Engineer: The target is a bacterial DUF4911 domain-containing protein, possibly just one domain of it. Its sequence is: MREIKARIILLKLPVPKIGLFTALMDGSGRNAVVRTKEKKKDLVYVIATPDTYERTLEVLNYIKRHIPELEILGEVSSEELDIG

The starting binder is a nanobody: DVQLVESGGGSVQAGGSLRLSCAASGKTSRIYVMGWFRQAPGKEREGVAAGNTRDGSTYYADSVKGRFTVSLDNAENTVYLQMNSLKPEDTALYYCAAAPLNLGPRYFDRSINYWGQGTQVTVSS

Predicted starting complex, target first:
Amino acid sequence: MREIKARIILLKLPVPKIGLFTALMDGSGRNAVVRTKEKKKDLVYVIATPDTYERTLEVLNYIKRHIPELEILGEVSSEELDIG
Amino acid sequence: DVQLVESGGGSVQAGGSLRLSCAASGKTSRIYVMGWFRQAPGKEREGVAAGNTRDGSTYYADSVKGRFTVSLDNAENTVYLQMNSLKPEDTALYYCAAAPLNLGPRYFDRSINYWGQGTQVTVSS
């Protein structure tokens, strides 16, 4: 039995820019789900599948050119999602 | 679609120097961070040094800071590791690595998609 595991990327960006970020993610083909980290206002998870992971990275690099304040903090484990 | 080829490994006496090179080929425009990891027998693989190809920022592990220097030649898609004042504990298999994500080099170990085959560095006392 094969298990599909999410590939999760942690980001940090100013709260006023989250709407723009989400719009740019949606406009790039909906390759991943965007969630804010609970009440940690400037942290955002981008949740991709193994199949969409590489495309999602390309989209994030593109968005960073438009939102220079975007900090890409790298991939995190699903265990970190359970804690947060 | 990206290949990394290391060179420059070898054997040296303690206090000596070596320079590692890693050339990237293929879809190199996708590379944002390049750097080096190492793994000694019986130990976990650890990050050594990394550089961001876009802004030139760098990161060094505390154990090598001041002794090792990472540098990038963007025109040649090549990362170098100058290793000075080598110690026996630097003995390890050194891997070139690259990330297709524009992140700060201190987060490099979180998003590596491309690895070289590794080059052995042996430092004898």

Where does it sit?

Analyst: Against the target's helical stretch from Tyr53 to Arg65 and the strand residues Ile72 to Glu75, mainly through its CDR3 loop. Numbering runs sequentially along each chain, with no antibody scheme. Every structure and binding outcome here is predicted, and none is measured. Each mutant carries swaps in the binder and is compared with the reference, the best design so far.

Engineer: Does Leu101 to Phe, in CDR3, make the association less stable?

Analyst: Yes, it is predicted to be far less stable. Leu101 nestles against the target's Leu57, Leu60 and Ile72, a hydrophobic patch between helix and strand. With Phe there is no reliable pose, so I can only infer that the ring fits poorly.

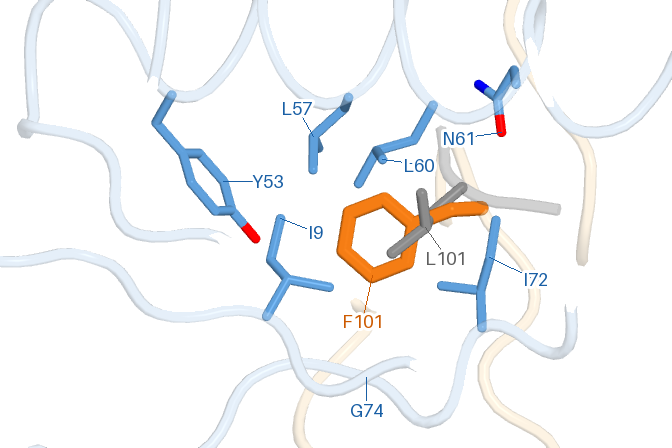
Leu101 to Phe, overlaid on the reference pose near target Leu57, Leu60 and Ile72, with the old side chain gray, the new one orange and target residues blue. Only one of the repeated predictions is pictured each time, with dashes for its possible hydrogen bonds; the discussion ignores those that don't recur across predictions.

Engineer: Tighter or looser binding after Arg30 to His, in CDR1, with Leu101 to Ser?

Analyst: Much looser, by prediction, with no dependable placement. Arg30 forms a salt bridge with target Glu58, which a mostly neutral His would struggle to keep, while small, polar Ser offers little to the hydrophobic patch. Either could be responsible.

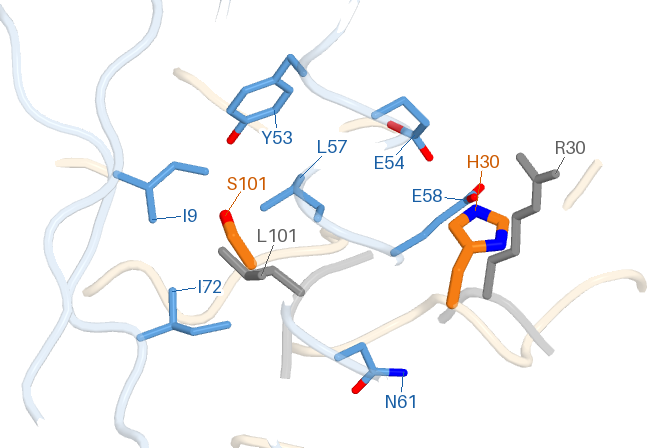
Arg30 to His and Leu101 to Ser, with target Glu58, Leu57 and Ile72.

Engineer: Does Tyr107 to Ser, in CDR3, reduce affinity?

Analyst: Yes, predicted affinity drops sharply, and the pose becomes uncertain. The Tyr ring lies against target Leu73, and Ser is probably too small to cover that nonpolar side chain.

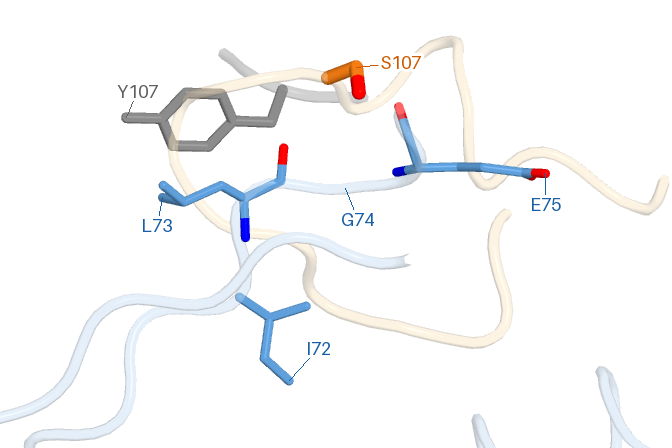
Tyr107 to Ser, overlaid on the reference pose beside target Ile72 and Leu73.

Engineer: Do Arg30 to Ser, Asn102 to Asp and Arg110 to Lys together weaken or strengthen the grip?

Analyst: They greatly weaken the modelled grip, leaving no trustworthy pose. Ser cannot make Arg30's salt bridge. In the reference CDR3, Asn102 rests against target Lys64 and hydrogen-bonds to Asn61 through its backbone, while Arg110 lies along target Leu73 to Glu75. I can't separate the effects.

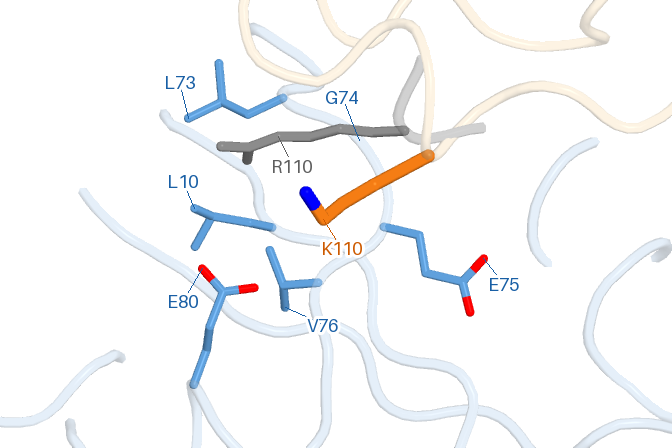
Arg110 to Lys, overlaid on the reference pose along target Leu73, Gly74 and Glu75.

Engineer: With Pro100 to Ala, Arg110 to Lys and Asn113 to His, all in CDR3, is the mutant a stronger or weaker binder?

Analyst: A much stronger one in the predictions, and it becomes the reference. Ala100 keeps the backbone hydrogen bond to target Asn61. Lys110 loses Arg's hydrogen bond to the target's Leu73 backbone, but still touches Gly74 and pairs backbones with Glu75. Where Asn113 only grazes target Tyr53 and Leu57, His presses against both and hydrogen-bonds to Tyr53. That ring is a plausible source of the gain, though no swap is isolated. The gain comes despite Arg30 losing its bridge to Glu58.

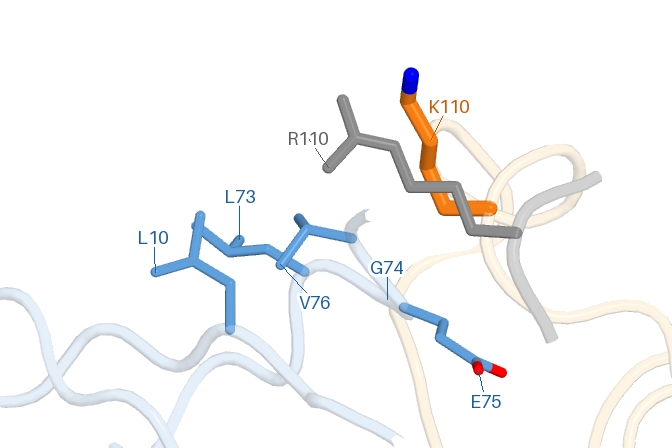
Arg110 to Lys beside target Leu73, Gly74 and Glu75.

Engineer: On this new reference, should I prioritize Leu101 to Phe?

Analyst: No, predicted binding falls steeply. Leu101 now reaches target Ile9 as well as Leu57, Leu60 and Ile72, and Phe again gives no credible pose. The same result on both backgrounds suggests the pocket can't accommodate the ring.

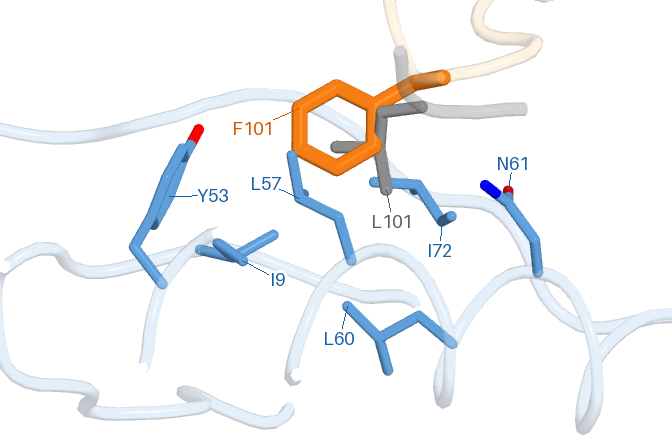
Leu101 to Phe among target Ile9, Leu57, Leu60 and Ile72.

Engineer: Does Leu101 to Val destabilize the complex?

Analyst: Yes, the computed association is far less stable. Val still touches target Leu57 and Ile72, but no longer reaches Ile9 or Leu60. Being hydrophobic is apparently not enough: Val seems too short and Phe too bulky.

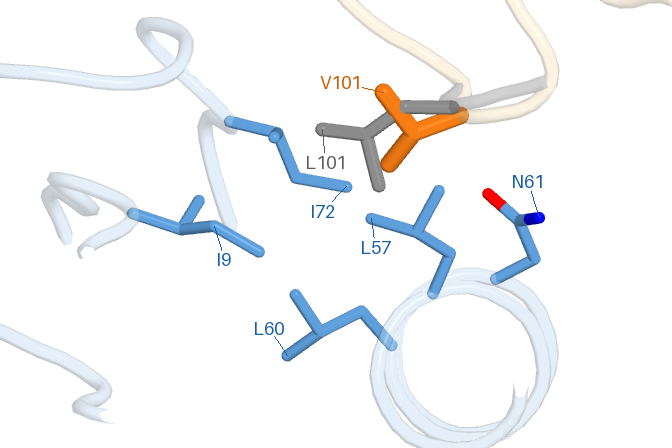
Leu101 to Val among target Ile9, Leu57, Leu60 and Ile72.

Engineer: Tighter or looser after Asn102 to Asp with Gly104 to Asn, both in CDR3?

Analyst: Tighter, as modelled, so both carry forward into the reference. Asp102 keeps the backbone bond to target Asn61 and the contact with Lys64, and Asn104 only brushes target Ile72, as Gly does. A negative charge may suit Lys64, but no salt bridge appears, and these contacts don't explain the gain.

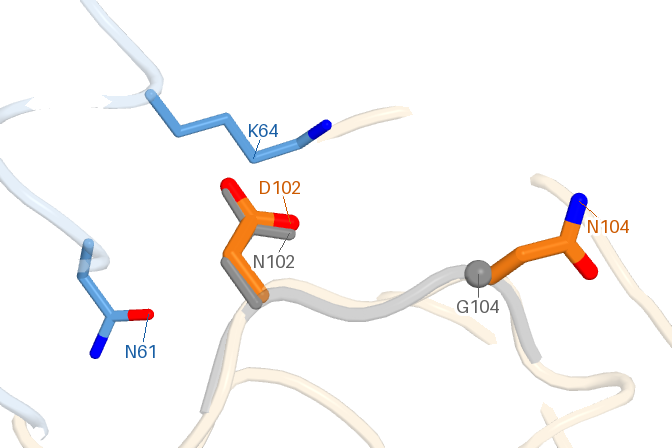
Asn102 to Asp and Gly104 to Asn, with target Asn61 and Lys64.

Engineer: Does Ile112 to Val, in CDR3, lower affinity?

Analyst: No, predicted affinity stays about the same. Neither side chain keeps up a contact with the target, so trimming a methyl group seems to matter little. The reference keeps Ile.

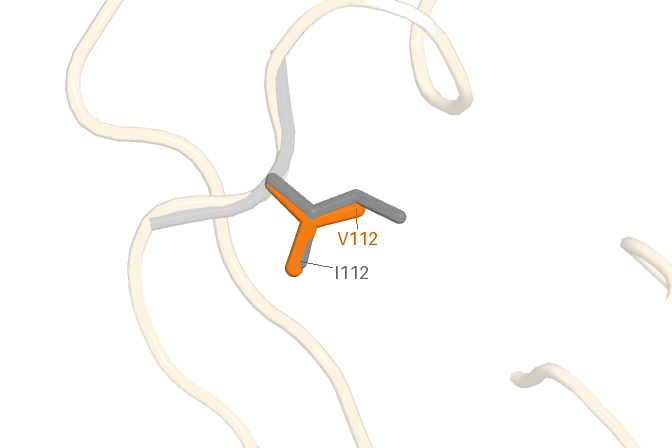
Ile112 to Val, with no target residue near enough to draw.

Engineer: Do Asp102 to Glu and Lys110 to Val weaken or strengthen the hold?

Analyst: They weaken the predicted hold a great deal. Glu102 keeps Asp's contacts and adds a salt bridge with target Arg65. Val110 still touches target Gly74 but loses the backbone pairing with Glu75, and the binder's His113 stops leaning against Tyr53. Those losses may outweigh the new bridge, though neither swap is tested alone.

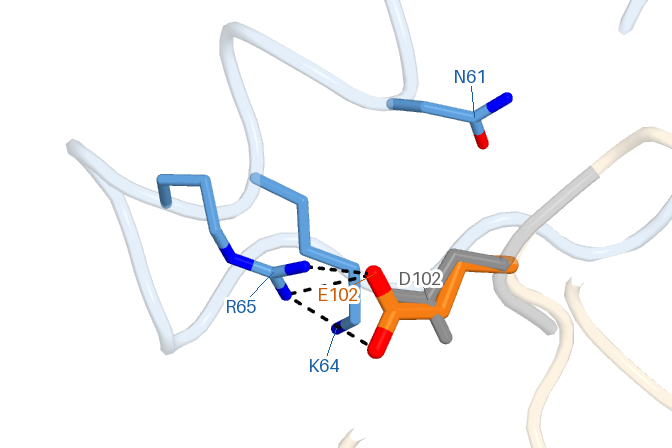
Asp102 to Glu near target Asn61, Lys64 and Arg65.

Engineer: Is the mutant with Tyr32 to Ser, in CDR1, and Tyr107 to Phe stronger or weaker than the reference?

Analyst: Weaker, the predictions say. Tyr32 rests against target Asn61, which Ser hardly reaches, whereas Phe107 keeps the contact with target Leu73. The lost ring at 32 is the likelier cause, but I can't exclude a role for Tyr107's hydroxyl.

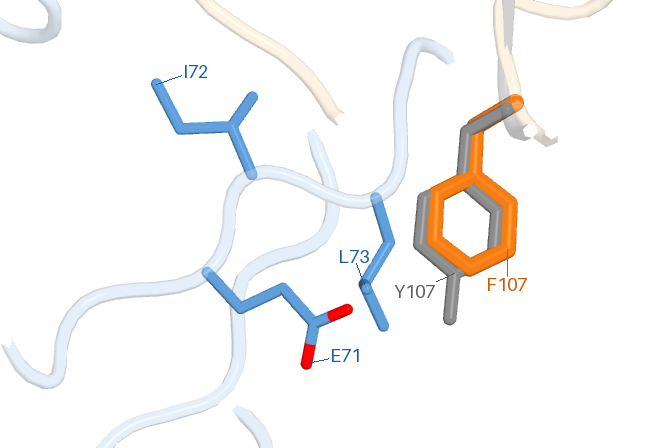
Tyr107 to Phe beside target Glu71, Ile72 and Leu73.

Engineer: Should Ser111 to Lys, in CDR3, be a priority?

Analyst: No, expected binding falls a long way. Ser111 hydrogen-bonds to the backbone of target Glu75. Lys instead lies against Glu75 and forms a salt bridge with it, but brings its positive charge close to target Arg7. The binder also loses Lys110's backbone pairing with Glu75 and Leu101's contact with Ile9, suggesting that the long, charged side chain unseats the loop.

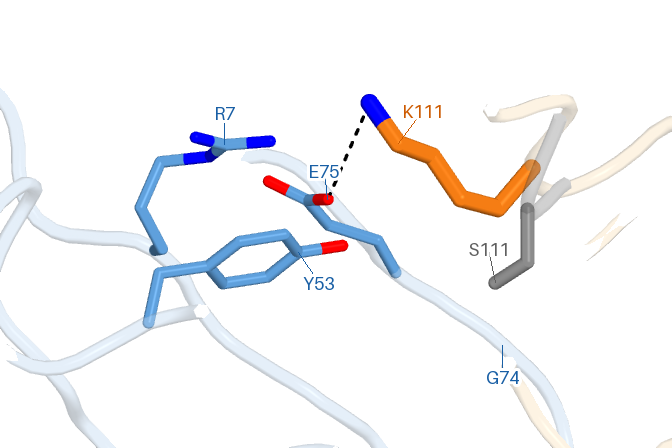
Ser111 to Lys near target Arg7 and Glu75.

Engineer: Does Arg106 to Tyr, in CDR3, make the association less stable?

Analyst: No, predicted stability is about the same, and the reference stands. Arg106 has a salt bridge with target Glu71, while Tyr makes no lasting contact. The bridge seems to contribute little, as is common for charge pairs exposed to water.

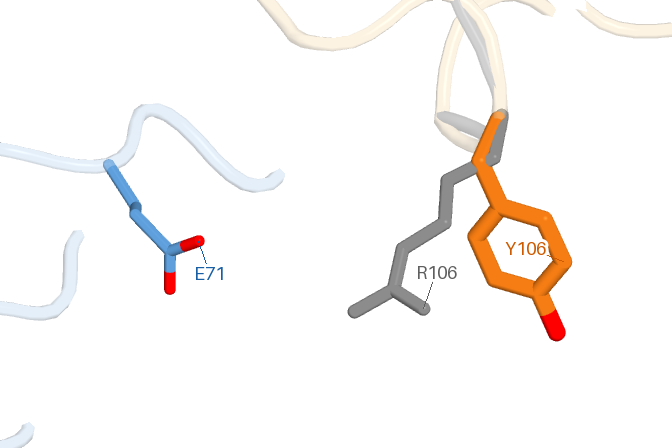
Arg106 to Tyr near target Glu71.

Engineer: Tighter or looser after Ala99 to Ser, in CDR3?

Analyst: Tighter, by prediction, and this mutant becomes the reference. Neither residue touches the target consistently, and the binder's Ser111 even loses its hydrogen bond to the Glu75 backbone. The contacts don't account for the gain; an effect on loop shape is only a guess.

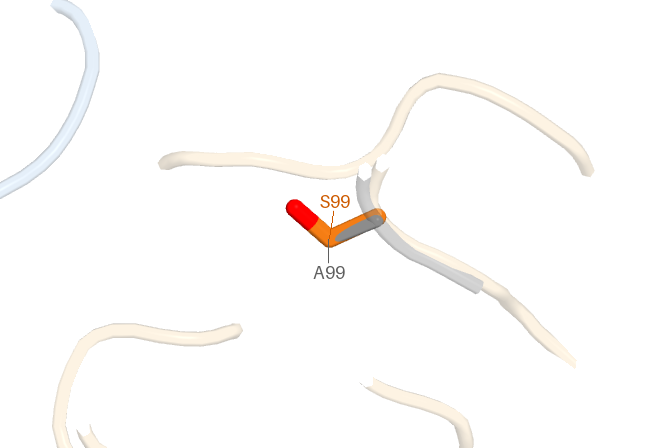
Ala99 to Ser, with no target residue close enough to show.

Engineer: Do Tyr32 to Trp and, in CDR3, Leu103 to Arg reduce affinity?

Analyst: Yes, computed affinity is far lower. Trp32 still meets target Asn61 and Arg103 still meets Ile72, but the binder's Leu101 loses touch with Ile9. Arg puts a charge near a hydrophobic residue and the target's positive Lys64 and Arg65, while Trp adds bulk. Either might shift the loop.

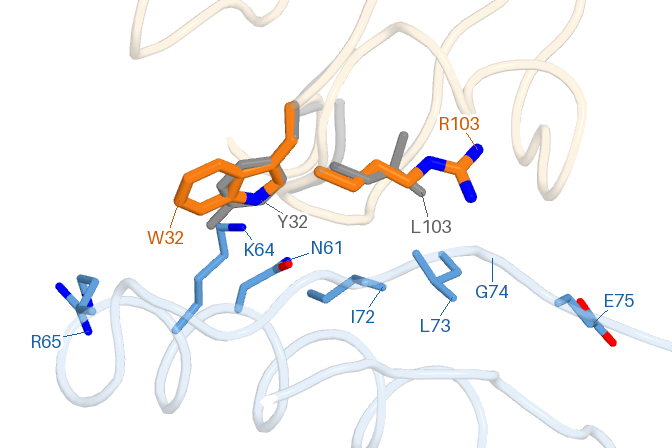
Tyr32 to Trp and Leu103 to Arg, with target Asn61, Lys64, Arg65 and Ile72.

Engineer: Do Thr58 to Met, in CDR2, Ala100 to Leu and Asp102 to Asn weaken or strengthen the grip?

Analyst: Neither, the modelled grip is essentially unchanged, so none is kept. The binder's position 58 has no steady contact either way. Leu100 keeps the backbone bond to target Asn61 and adds contact with Leu57, and Asn102 makes the same contacts as Asp. Effects could be cancelling, but the charge at 102 doesn't look essential.

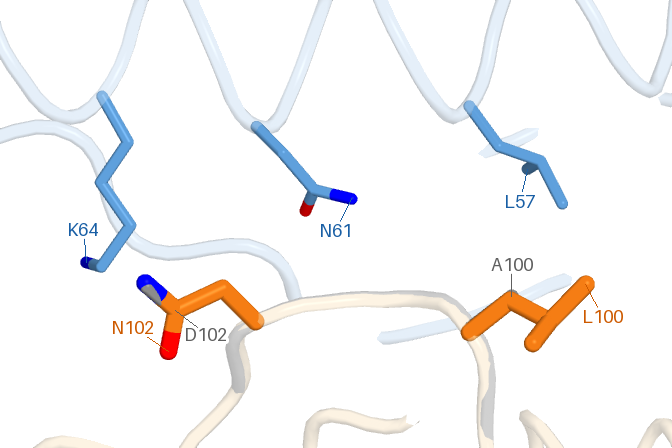
Ala100 to Leu and Asp102 to Asn, with target Leu57, Asn61 and Lys64.

Engineer: Which design is best overall?

Analyst: The one carrying Ala99 to Ser, Pro100 to Ala, Asn102 to Asp, Gly104 to Asn, Arg110 to Lys and Asn113 to His. It is predicted to bind far better than the start, with a confidently modelled interface in which Arg30 now pairs with target Glu54. Its sequence is: DVQLVESGGGSVQAGGSLRLSCAASGKTSRIYVMGWFRQAPGKEREGVAAGNTRDGSTYYADSVKGRFTVSLDNAENTVYLQMNSLKPEDTALYYCAASALDLNPRYFDKSIHYWGQGTQVTVSS

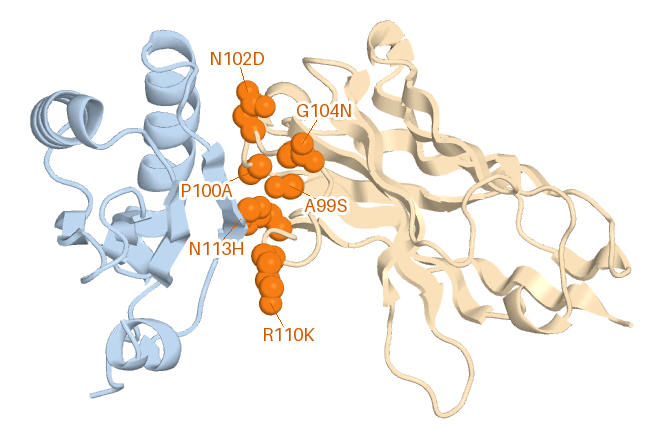
The whole final complex, with the target pale blue, the binder pale orange and side chains that differ from the start as orange spheres.

Engineer: So what does this target want from a binder?

Analyst: Most clearly, the predictions favor Leu at binder position 101, filling the pocket of target Ile9, Leu57, Leu60 and Ile72. They also favor an aromatic ring at 107 against Leu73. With less certainty, since these positions only change alongside others, they favor Tyr32 against Asn61, Leu103 against Ile72, and His113 against Tyr53 and Leu57.

Backbone hydrogen bonds hold the loop too: binder positions 100 and 102 to target Asn61, and Lys110 to Glu75. Ala or Leu appears acceptable at 100, and Asp or Asn at 102. Ser at 99 is favored for reasons the contacts don't show, while 106 and 112 tolerate the swaps tried.

Avoid enlarging or shortening Leu101, stripping the ring from 107, or putting Lys at 111. Be wary of chasing salt bridges: the mutants that add one to target Arg65 or Glu75 also lose nonpolar contact and backbone pairing, and are predicted to bind far worse.